The target is a histidine phosphatase family protein from Maritalea myrionectae, possibly a single domain of it: MLSCLAMALSYYLTHPEVLLHPAQPPTEWVLSSLGRQRLMRCFARDIFTDVDLIVTSDEAKTTEMATHLAYKLDVPLLIDPNSNENYRTTPVMSASAFEELFAAMYAEPAKSSGGWEPALDTQKRIVAAIDQQHRAHPDKSILFAGHGTSGTALKCHLAQRPISREEDQRSMAAEGGGNVFAFDWAKQRLVSDWVALEDWT

The starting design is a 74-residue minibinder: MKIPLPVVINFAETEASELGIDKEFAKKVIKIVKEFAYKNQESLNVLHRFMKKLSKKNPSDEDLEKLKEELKKA

Predicted starting complex, target first:
């Protein structure tokens, strides 16, 4: 009976480095060789063994990561498009242009900057998606394979802190992604902040 | 559920490489993988079980035919 009251932790894990293809939509980008190698090394460790289910956003890079992890853990995989990254409809032609829009998104989270989804709208969407998955899979430990902006928005919701650049994974964990935080959805509580996958214990 | 084919190819190539599978046999695996759409969990389960079998024994052409037949039925 007491084991039925044990906390079921969920996890939000961001994809690592991607292979950039400027002529392709970012949703079709796959992991780079470097990103894939990081995952294979990290997943060789016995981590996330408490996870019952993996839910990935509907993007190639996260689905690739999630496919490997579901294989390693021998658990089901679901795809949820509602958990996709901050929608960015305008192609960004340079790293400096991207960084300007990235900064603007966090500086004014209620506003669409450069055609990007407002960060607050990303937050509403990801919170609803996470809630729906926990309602559909009660008492399950779920790992969500996702993205830096949507993950940061979720984290801020759970921590009851404003969305800001200081909360982004790039501000406190691995710059190239491959970062994770743990949370208790039933208690609406953040359990950890961003940690690089290599440092997850 | 529908997993993009490039993702499935990358998964299969990566796992075959990690296992040290003969390059010519791995090409045969990828050829079969390319013939199917991964539109449900069972298609993915078939591929996962196949890759786990490869981790435990030397692969054969009979294993390839079984993979093809199981993916066809999934």
């Amino acid at each position: 009976m007491l084991s039925c009251l044990a906390m079921a932790l969920s996890y939000y894990l961001t994809h690592p480095e991607v292979l950039l293809h400027p002529a392709q939509p970012p949703t079709e980008w796959v992991l780079s060789s470097l990103g894939r190698q990081r995952l294979m090394r990290c997943f060789a460790r016995d981590i996330f063994t408490d996870v019952d289910l993996i839910v990935t956003s509907d993007e190639a890079k996260t689905t690739e990561m999630a496919t490997h992890l579901a294989y390693k853990l021998d658990v089901p995989l679901l795809i949820d498009p509602n958990s996709n990254e901050n929608y960015r409809t305008t192609p960004v032609m340079s790293a400096s242009a991207f960084e300007e829009l990235f900064a603007a998104m966090y500086a004014e989270p209620a506003k669409s900057s450069g055609g990007w989804e407002p960060a607050l709208d990303t937050q509403k969407r990801i919170v609803a998606a996470i809630d729906q998955q926990h309602r559909a899979h009660p008492d399950k430990s779920i790992l969500f394979a996702g993205h830096g902006t949507s993950g940061t928005a979720l984290k801020c919701h759970l921590a009851q802190r404003p969305i800001s650049r200081e909360e982004d994974q790039r501000s406190m964990a691995a710059e190239g992604g491959g970062n994770v935080f743990a949370f208790d959805w039933a208690k609406q509580r953040l359990v950890s902040d961003w940690v690089a996958l290599e440092d997850w214990t | 559920m529908k997993i993009p084919l490039p993702v499935v190819i990358n998964f299969a190539e990566t796992e075959a490489s990690e296992l040290g599978i003969d390059k010519e046999f791995a090409k045969k695996v990828i050829k079969i993988v390319k013939e199917f759409a991964y539109k449900n969990q069972e298609s993915l389960n078939v591929l996962h079980r196949f890759m786990k079998k490869l981790s435990k024994k030397n692969p054969s052409d009979e294993d390839l035919e079984k993979l093809k037949e199981e993916l066809k039925k999934a």

The site centers on a target helix carrying Ala60, Thr63, Glu64, Thr67, His68, Ala70 and Tyr71, flanked by Met40 and a strand running from Leu77 to Ile79. The binder meets it with its first and third helices and its N-terminal loop. Nothing here is tested at the bench; every structure and every change in binding is a model's prediction.

Each candidate is built on and compared with the incumbent, the best design so far. Substitutions are always in the binder.

## Candidate 1

Is the predicted effect of K2Q+E15M on affinity positive, negative, or null? Strongly negative. Glu15, in the first helix, hydrogen-bonds to the target's His68 and rests against Tyr71. Methionine cannot replace that bond and keeps only Tyr71, which may explain the loss. Position 2 merely grazes the target either way.

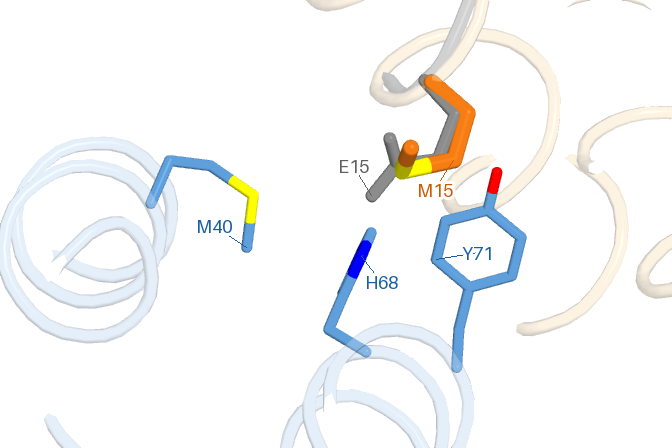
E15M beside the target's Met40, His68 and Tyr71, with the old side chain gray, the new one orange and target residues blue. These views use one predicted model apiece and draw its polar contacts as dashes; the description keeps to bonds found in a majority of the models.

## Candidate 2

True or false: with M1E+E18Q, is predicted binding weaker than the incumbent's? True, and by a wide margin. Met1 lies against the target's hydrophobic Leu77 and Ile79. Glutamate trades Leu77 for Pro81 and brings a negative charge near the target's Asp58, a plausible source of repulsion. Gln18 preserves the contact with target Met40.

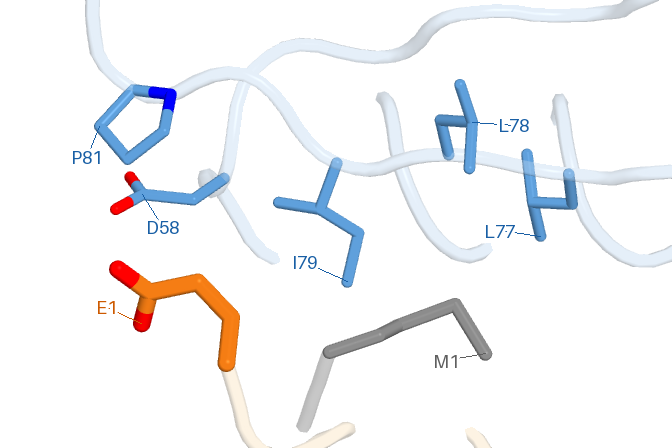
M1E among the target's Asp58, Leu77, Ile79 and Pro81.

## Candidate 3

Is F11W+T14H+Q41L likely to gain or lose affinity? Likely to lose a great deal. In the incumbent, Phe11 sits against the target's Thr67, His68 and Tyr71, Thr14 meets Met40 and His68, and Gln41 hydrogen-bonds to the Leu77 backbone. Larger rings may crowd the interface, and leucine's side chain cannot hydrogen-bond, but the candidate has no reliable placement from which to judge.

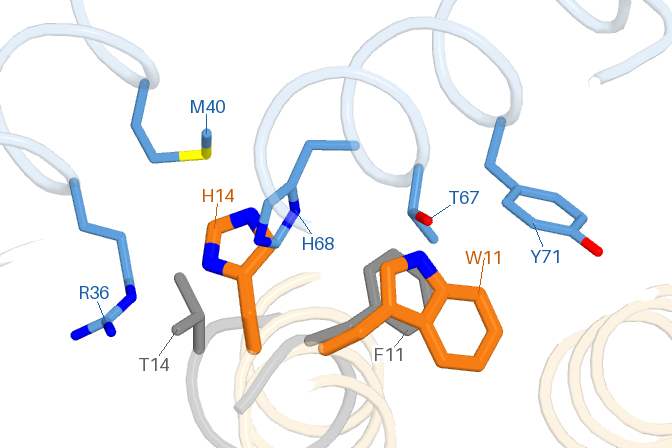
F11W+T14H with the target's Met40, Thr67, His68 and Tyr71.

## Candidate 4

Does T14Q+E15F+Q41F raise predicted affinity, lower it, or leave it alone? It lowers it sharply. The changes remove the polar side chains that bond to the target's His68 and Leu77 backbone, and lengthen the residue beside Met40. Again the complex is too uncertain to show new contacts.

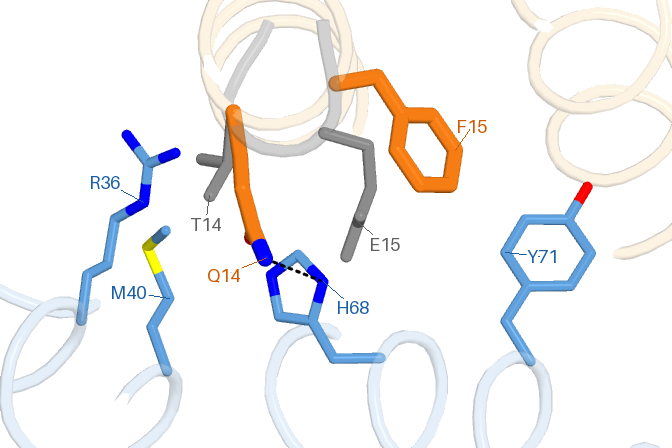
T14Q+E15F near the target's Arg36, Met40, His68 and Tyr71.

## Candidate 5

Is it true that I3W+T14V+E18M is expected to bind less well than the incumbent? Yes, far less well. Ile3, in the N-terminal loop, touches the target's Thr63, where tryptophan may be too bulky. Positions 14 and 18 both lose polar groups beside target Met40. With no dependable binding arrangement, the cause stays open.

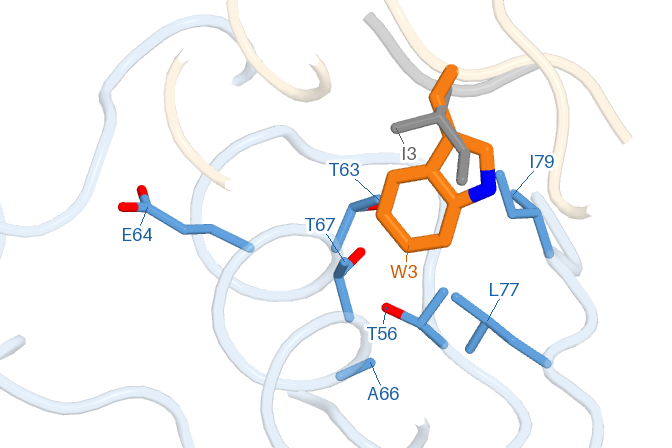
I3W, overlaid on the earlier design's pose, near the target's Thr63, Thr67, Leu77 and Ile79.

## Candidate 6

Should we expect H48F+M51F to gain or lose affinity? To gain. In the third helix, His48 touches the target's Ala70 and Tyr71, while Phe48 also reaches Thr67. Phe51, like methionine before it, leans on Tyr71. The nonpolar rings probably cover this patch better, even though binder Gln41 loses its backbone hydrogen bond. This candidate becomes the incumbent.

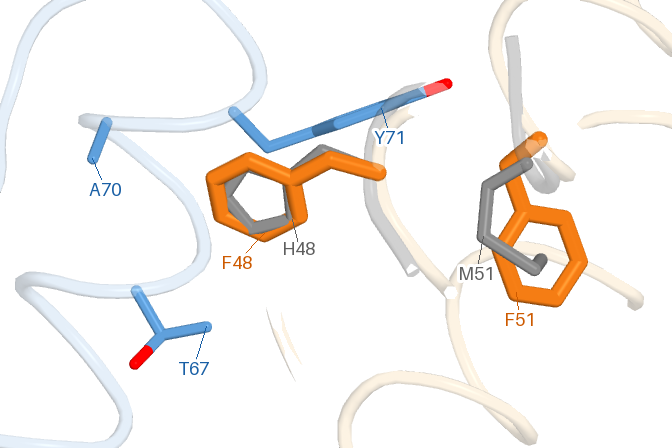
H48F+M51F against the target's Thr67, Ala70 and Tyr71.

## Candidate 7

Is the computed effect of P6I+E42D positive, negative, or null? Positive. Pro6, in the first helix, only brushes the target's Val30, whereas isoleucine settles against it. Position 42 has no lasting target contact before or after. The added hydrophobic contact is the likelier explanation, though the pair is not separated. Both substitutions carry forward.

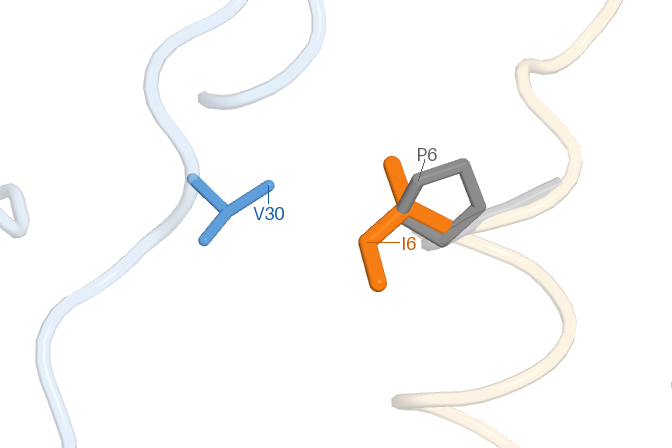
P6I next to the target's Val30.

## Candidate 8

True or false: does P4S+F48H weaken predicted binding? True, severely. Histidine at 48 keeps the target's Tyr71 but gives up Thr67 and Ala70, and Ser4 loses proline's glancing contact with Thr63. Reduced coverage at 48 and a more flexible N-terminal loop could both contribute.

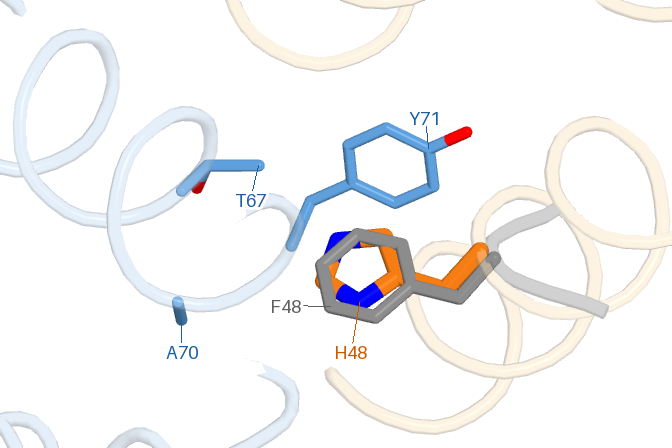
F48H beside the target's Thr67, Ala70 and Tyr71.

## Candidate 9

Is V7G+F51Y more likely to gain affinity or lose it? To lose it, heavily. Val7, in the first helix, fits against the target's Ala60, Thr63 and Glu64. Glycine hardly reaches them and tends to destabilize helices, and binder Ile6 also loses its hold on Val30. Tyr51 retains the contact with target Tyr71, so suspicion falls mainly on glycine.

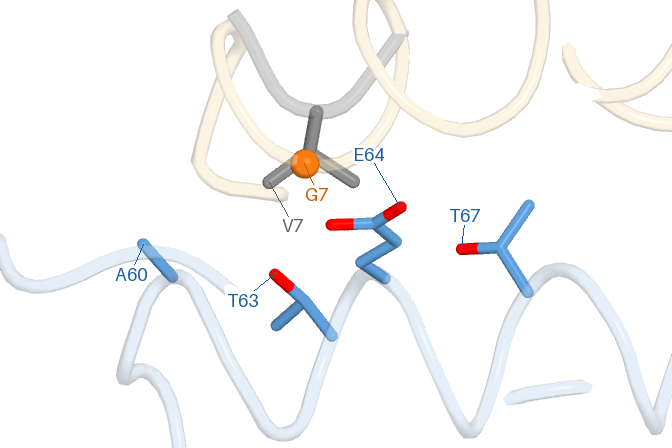
V7G facing the target's Ala60, Thr63, Glu64 and Thr67.

## Candidate 10

Does F11M+Q41M help predicted affinity, hurt it, or do neither? It hurts it greatly. Met11 keeps the target's Thr67 and Tyr71 but loses His68, suggesting that a flexible chain fills this space less well than a flat ring. Met41 makes closer contact with target Leu77 than glutamine does, while binder Phe48 loses Ala70.

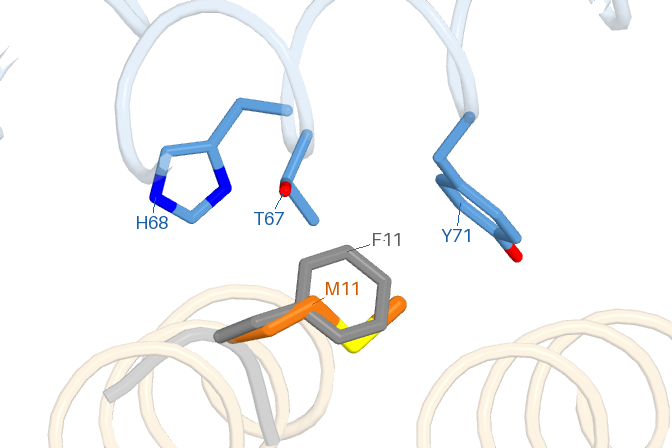
F11M with the target's Thr67, His68 and Tyr71.

## Candidate 11

Is it true that V7M+T14Q falls short of the incumbent in predicted binding? Yes, far short. Compact, branched residues give way to longer ones, at 7 facing the target's Ala60, Thr63 and Glu64, and at 14 facing Met40 and His68. They may prevent the helix from seating, but no trustworthy complex emerges to confirm it.

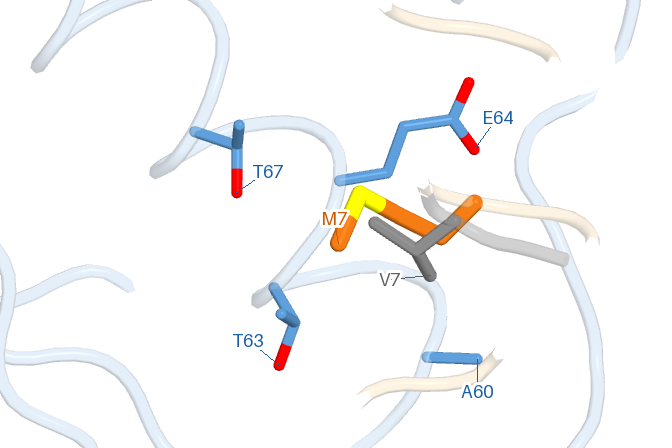
V7M near the target's Ala60, Thr63, Glu64 and Thr67.

## Candidate 12

Would F48H+F51M be expected to gain or lose affinity? To lose. Restoring the original pair leaves both positions touching only the target's Tyr71, so position 48 again surrenders Thr67 and Ala70. This supports the value of the phenylalanines together, without dividing the credit between them.

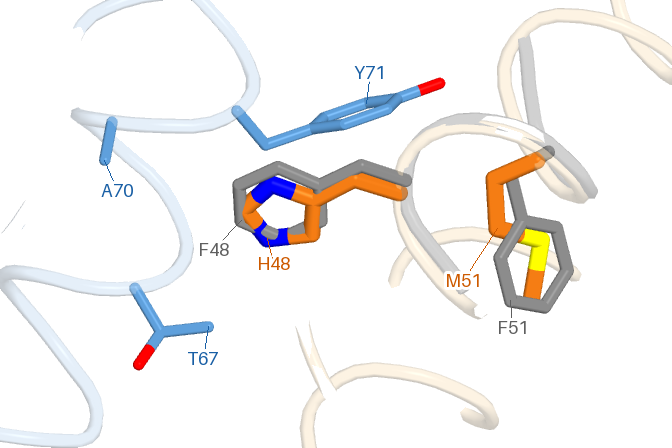
F48H+F51M beside the target's Thr67, Ala70 and Tyr71.

## Candidate 13

Is the modelled effect of P4Q+N10K+E18R on affinity positive, negative, or null? Markedly negative. Lys10 keeps asparagine's contact with the target's Glu64 but puts a positive charge near Arg36, which probably repels it. Arg18 leaves target Met40 and only skims Tyr71, and Gln4 loses proline's faint contact with Thr63.

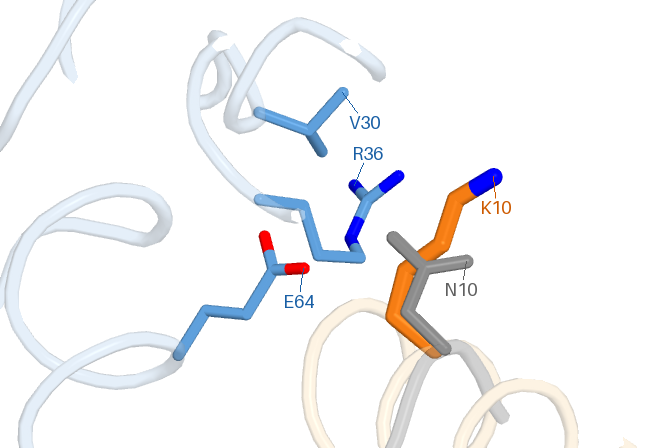
N10K among the target's Val30, Arg36 and Glu64.

## Candidate 14

True or false: is E15I+S17K+A37V predicted to bind less well than the incumbent? False; it is predicted to bind better. By now Glu15 contacts only the target's Tyr71, while isoleucine lies against both His68 and Tyr71, perhaps a better nonpolar fit to their rings. Positions 17 and 37 make no sustained target contact, though indirect effects are possible. Elsewhere, binder Asn10 reaches Arg36 and Gln41 regains its bond to the Leu77 backbone. All three substitutions enter the incumbent.

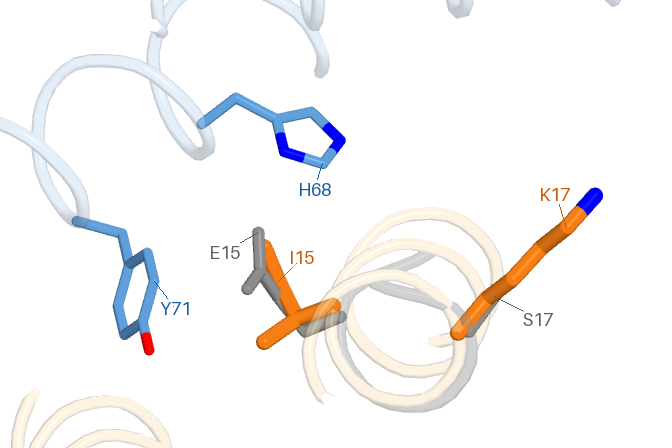
E15I+S17K with the target's His68 and Tyr71.

## Candidate 15

Is K2R+F48L likely to gain or lose affinity? Likely to lose. Leu48 holds the target's Tyr71 but not Thr67 or Ala70, and Arg2 drops lysine's marginal contact with Ile79. Several first-helix contacts also disappear, including binder Ile15 with His68. Being hydrophobic may not be enough at 48.

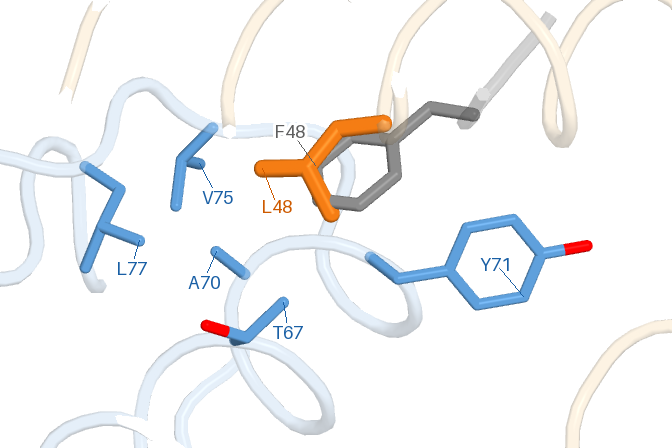
F48L near the target's Thr67, Ala70, Tyr71 and Leu77.

## Candidate 16

Does V7F+I15M move predicted affinity up, down, or nowhere? Far down. Phe7 touches the target's Ala60, Thr63 and Glu64 just as valine does, so the contacts reveal no fault there, although its bulk may be one. Met15 keeps Tyr71 and misses His68, as in candidate 1, and binder Asn10 loses Glu64.

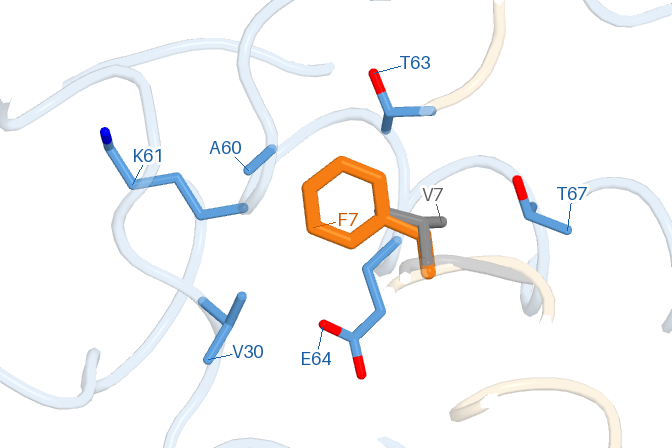
V7F among the target's Val30, Ala60, Thr63, Glu64 and Thr67.

## Candidate 17

Is it true that E18D+F48L+F51Y is computed to bind more weakly than the incumbent? Yes, much more weakly. The shorter Asp18 loses an already tenuous contact with the target's Met40. Leu48 this time keeps Thr67, Ala70 and Tyr71, and Tyr51 stays on Tyr71, so these contacts explain little. Elsewhere, binder Met1, Ile3 and Ile15 lose Ile79, Thr63 and His68 respectively, which may reflect a shifted fit.

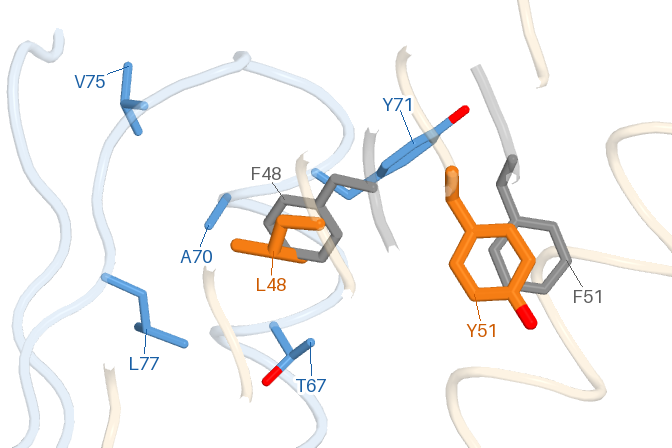
F48L+F51Y near the target's Thr67, Ala70, Tyr71 and Leu77.

## What the target wants

The best design is candidate 14, which carries P6I+E15I+S17K+A37V+E42D+H48F+M51F. It has a confidently modelled interface and is predicted to bind far better than the start.

Its sequence is: MKIPLIVVINFAETIAKELGIDKEFAKKVIKIVKEFVYKNQDSLNVLFRFFKKLSKKNPSDEDLEKLKEELKKA

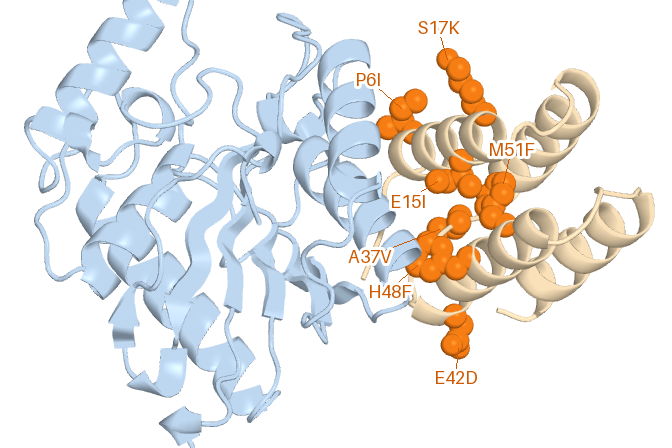
The final complex, with the target pale blue, the binder pale orange and side chains that differ from the start as orange spheres.

The predictions favor surrounding the target's Tyr71 with nonpolar side chains: the binder's Phe11, Ile15, Phe48 and Phe51. Phe11 and Ile15 also cover His68, while Phe48 extends to Thr67 and Ala70. Binder Lys52 and Gln41 add hydrogen bonds to the backbones of Tyr71 and Leu77.

Along the first helix, they favor isoleucine at 6 against the target's Val30, compact valine at 7 against Ala60, Thr63 and Glu64, neutral asparagine at 10 between Arg36 and Glu64, and small threonine at 14 against Met40 and His68. In the N-terminal loop, hydrophobic Met1 and Ile3 meet Ile79 and Thr63.

They disfavor like charges near the target's Asp58 or Arg36, glycine or larger residues at binder position 7, replacing Phe11 or Thr14, methionine at 15, histidine or leucine at 48, and tyrosine at 51. Because every candidate changes several residues at once, each of these preferences is an inference from combinations.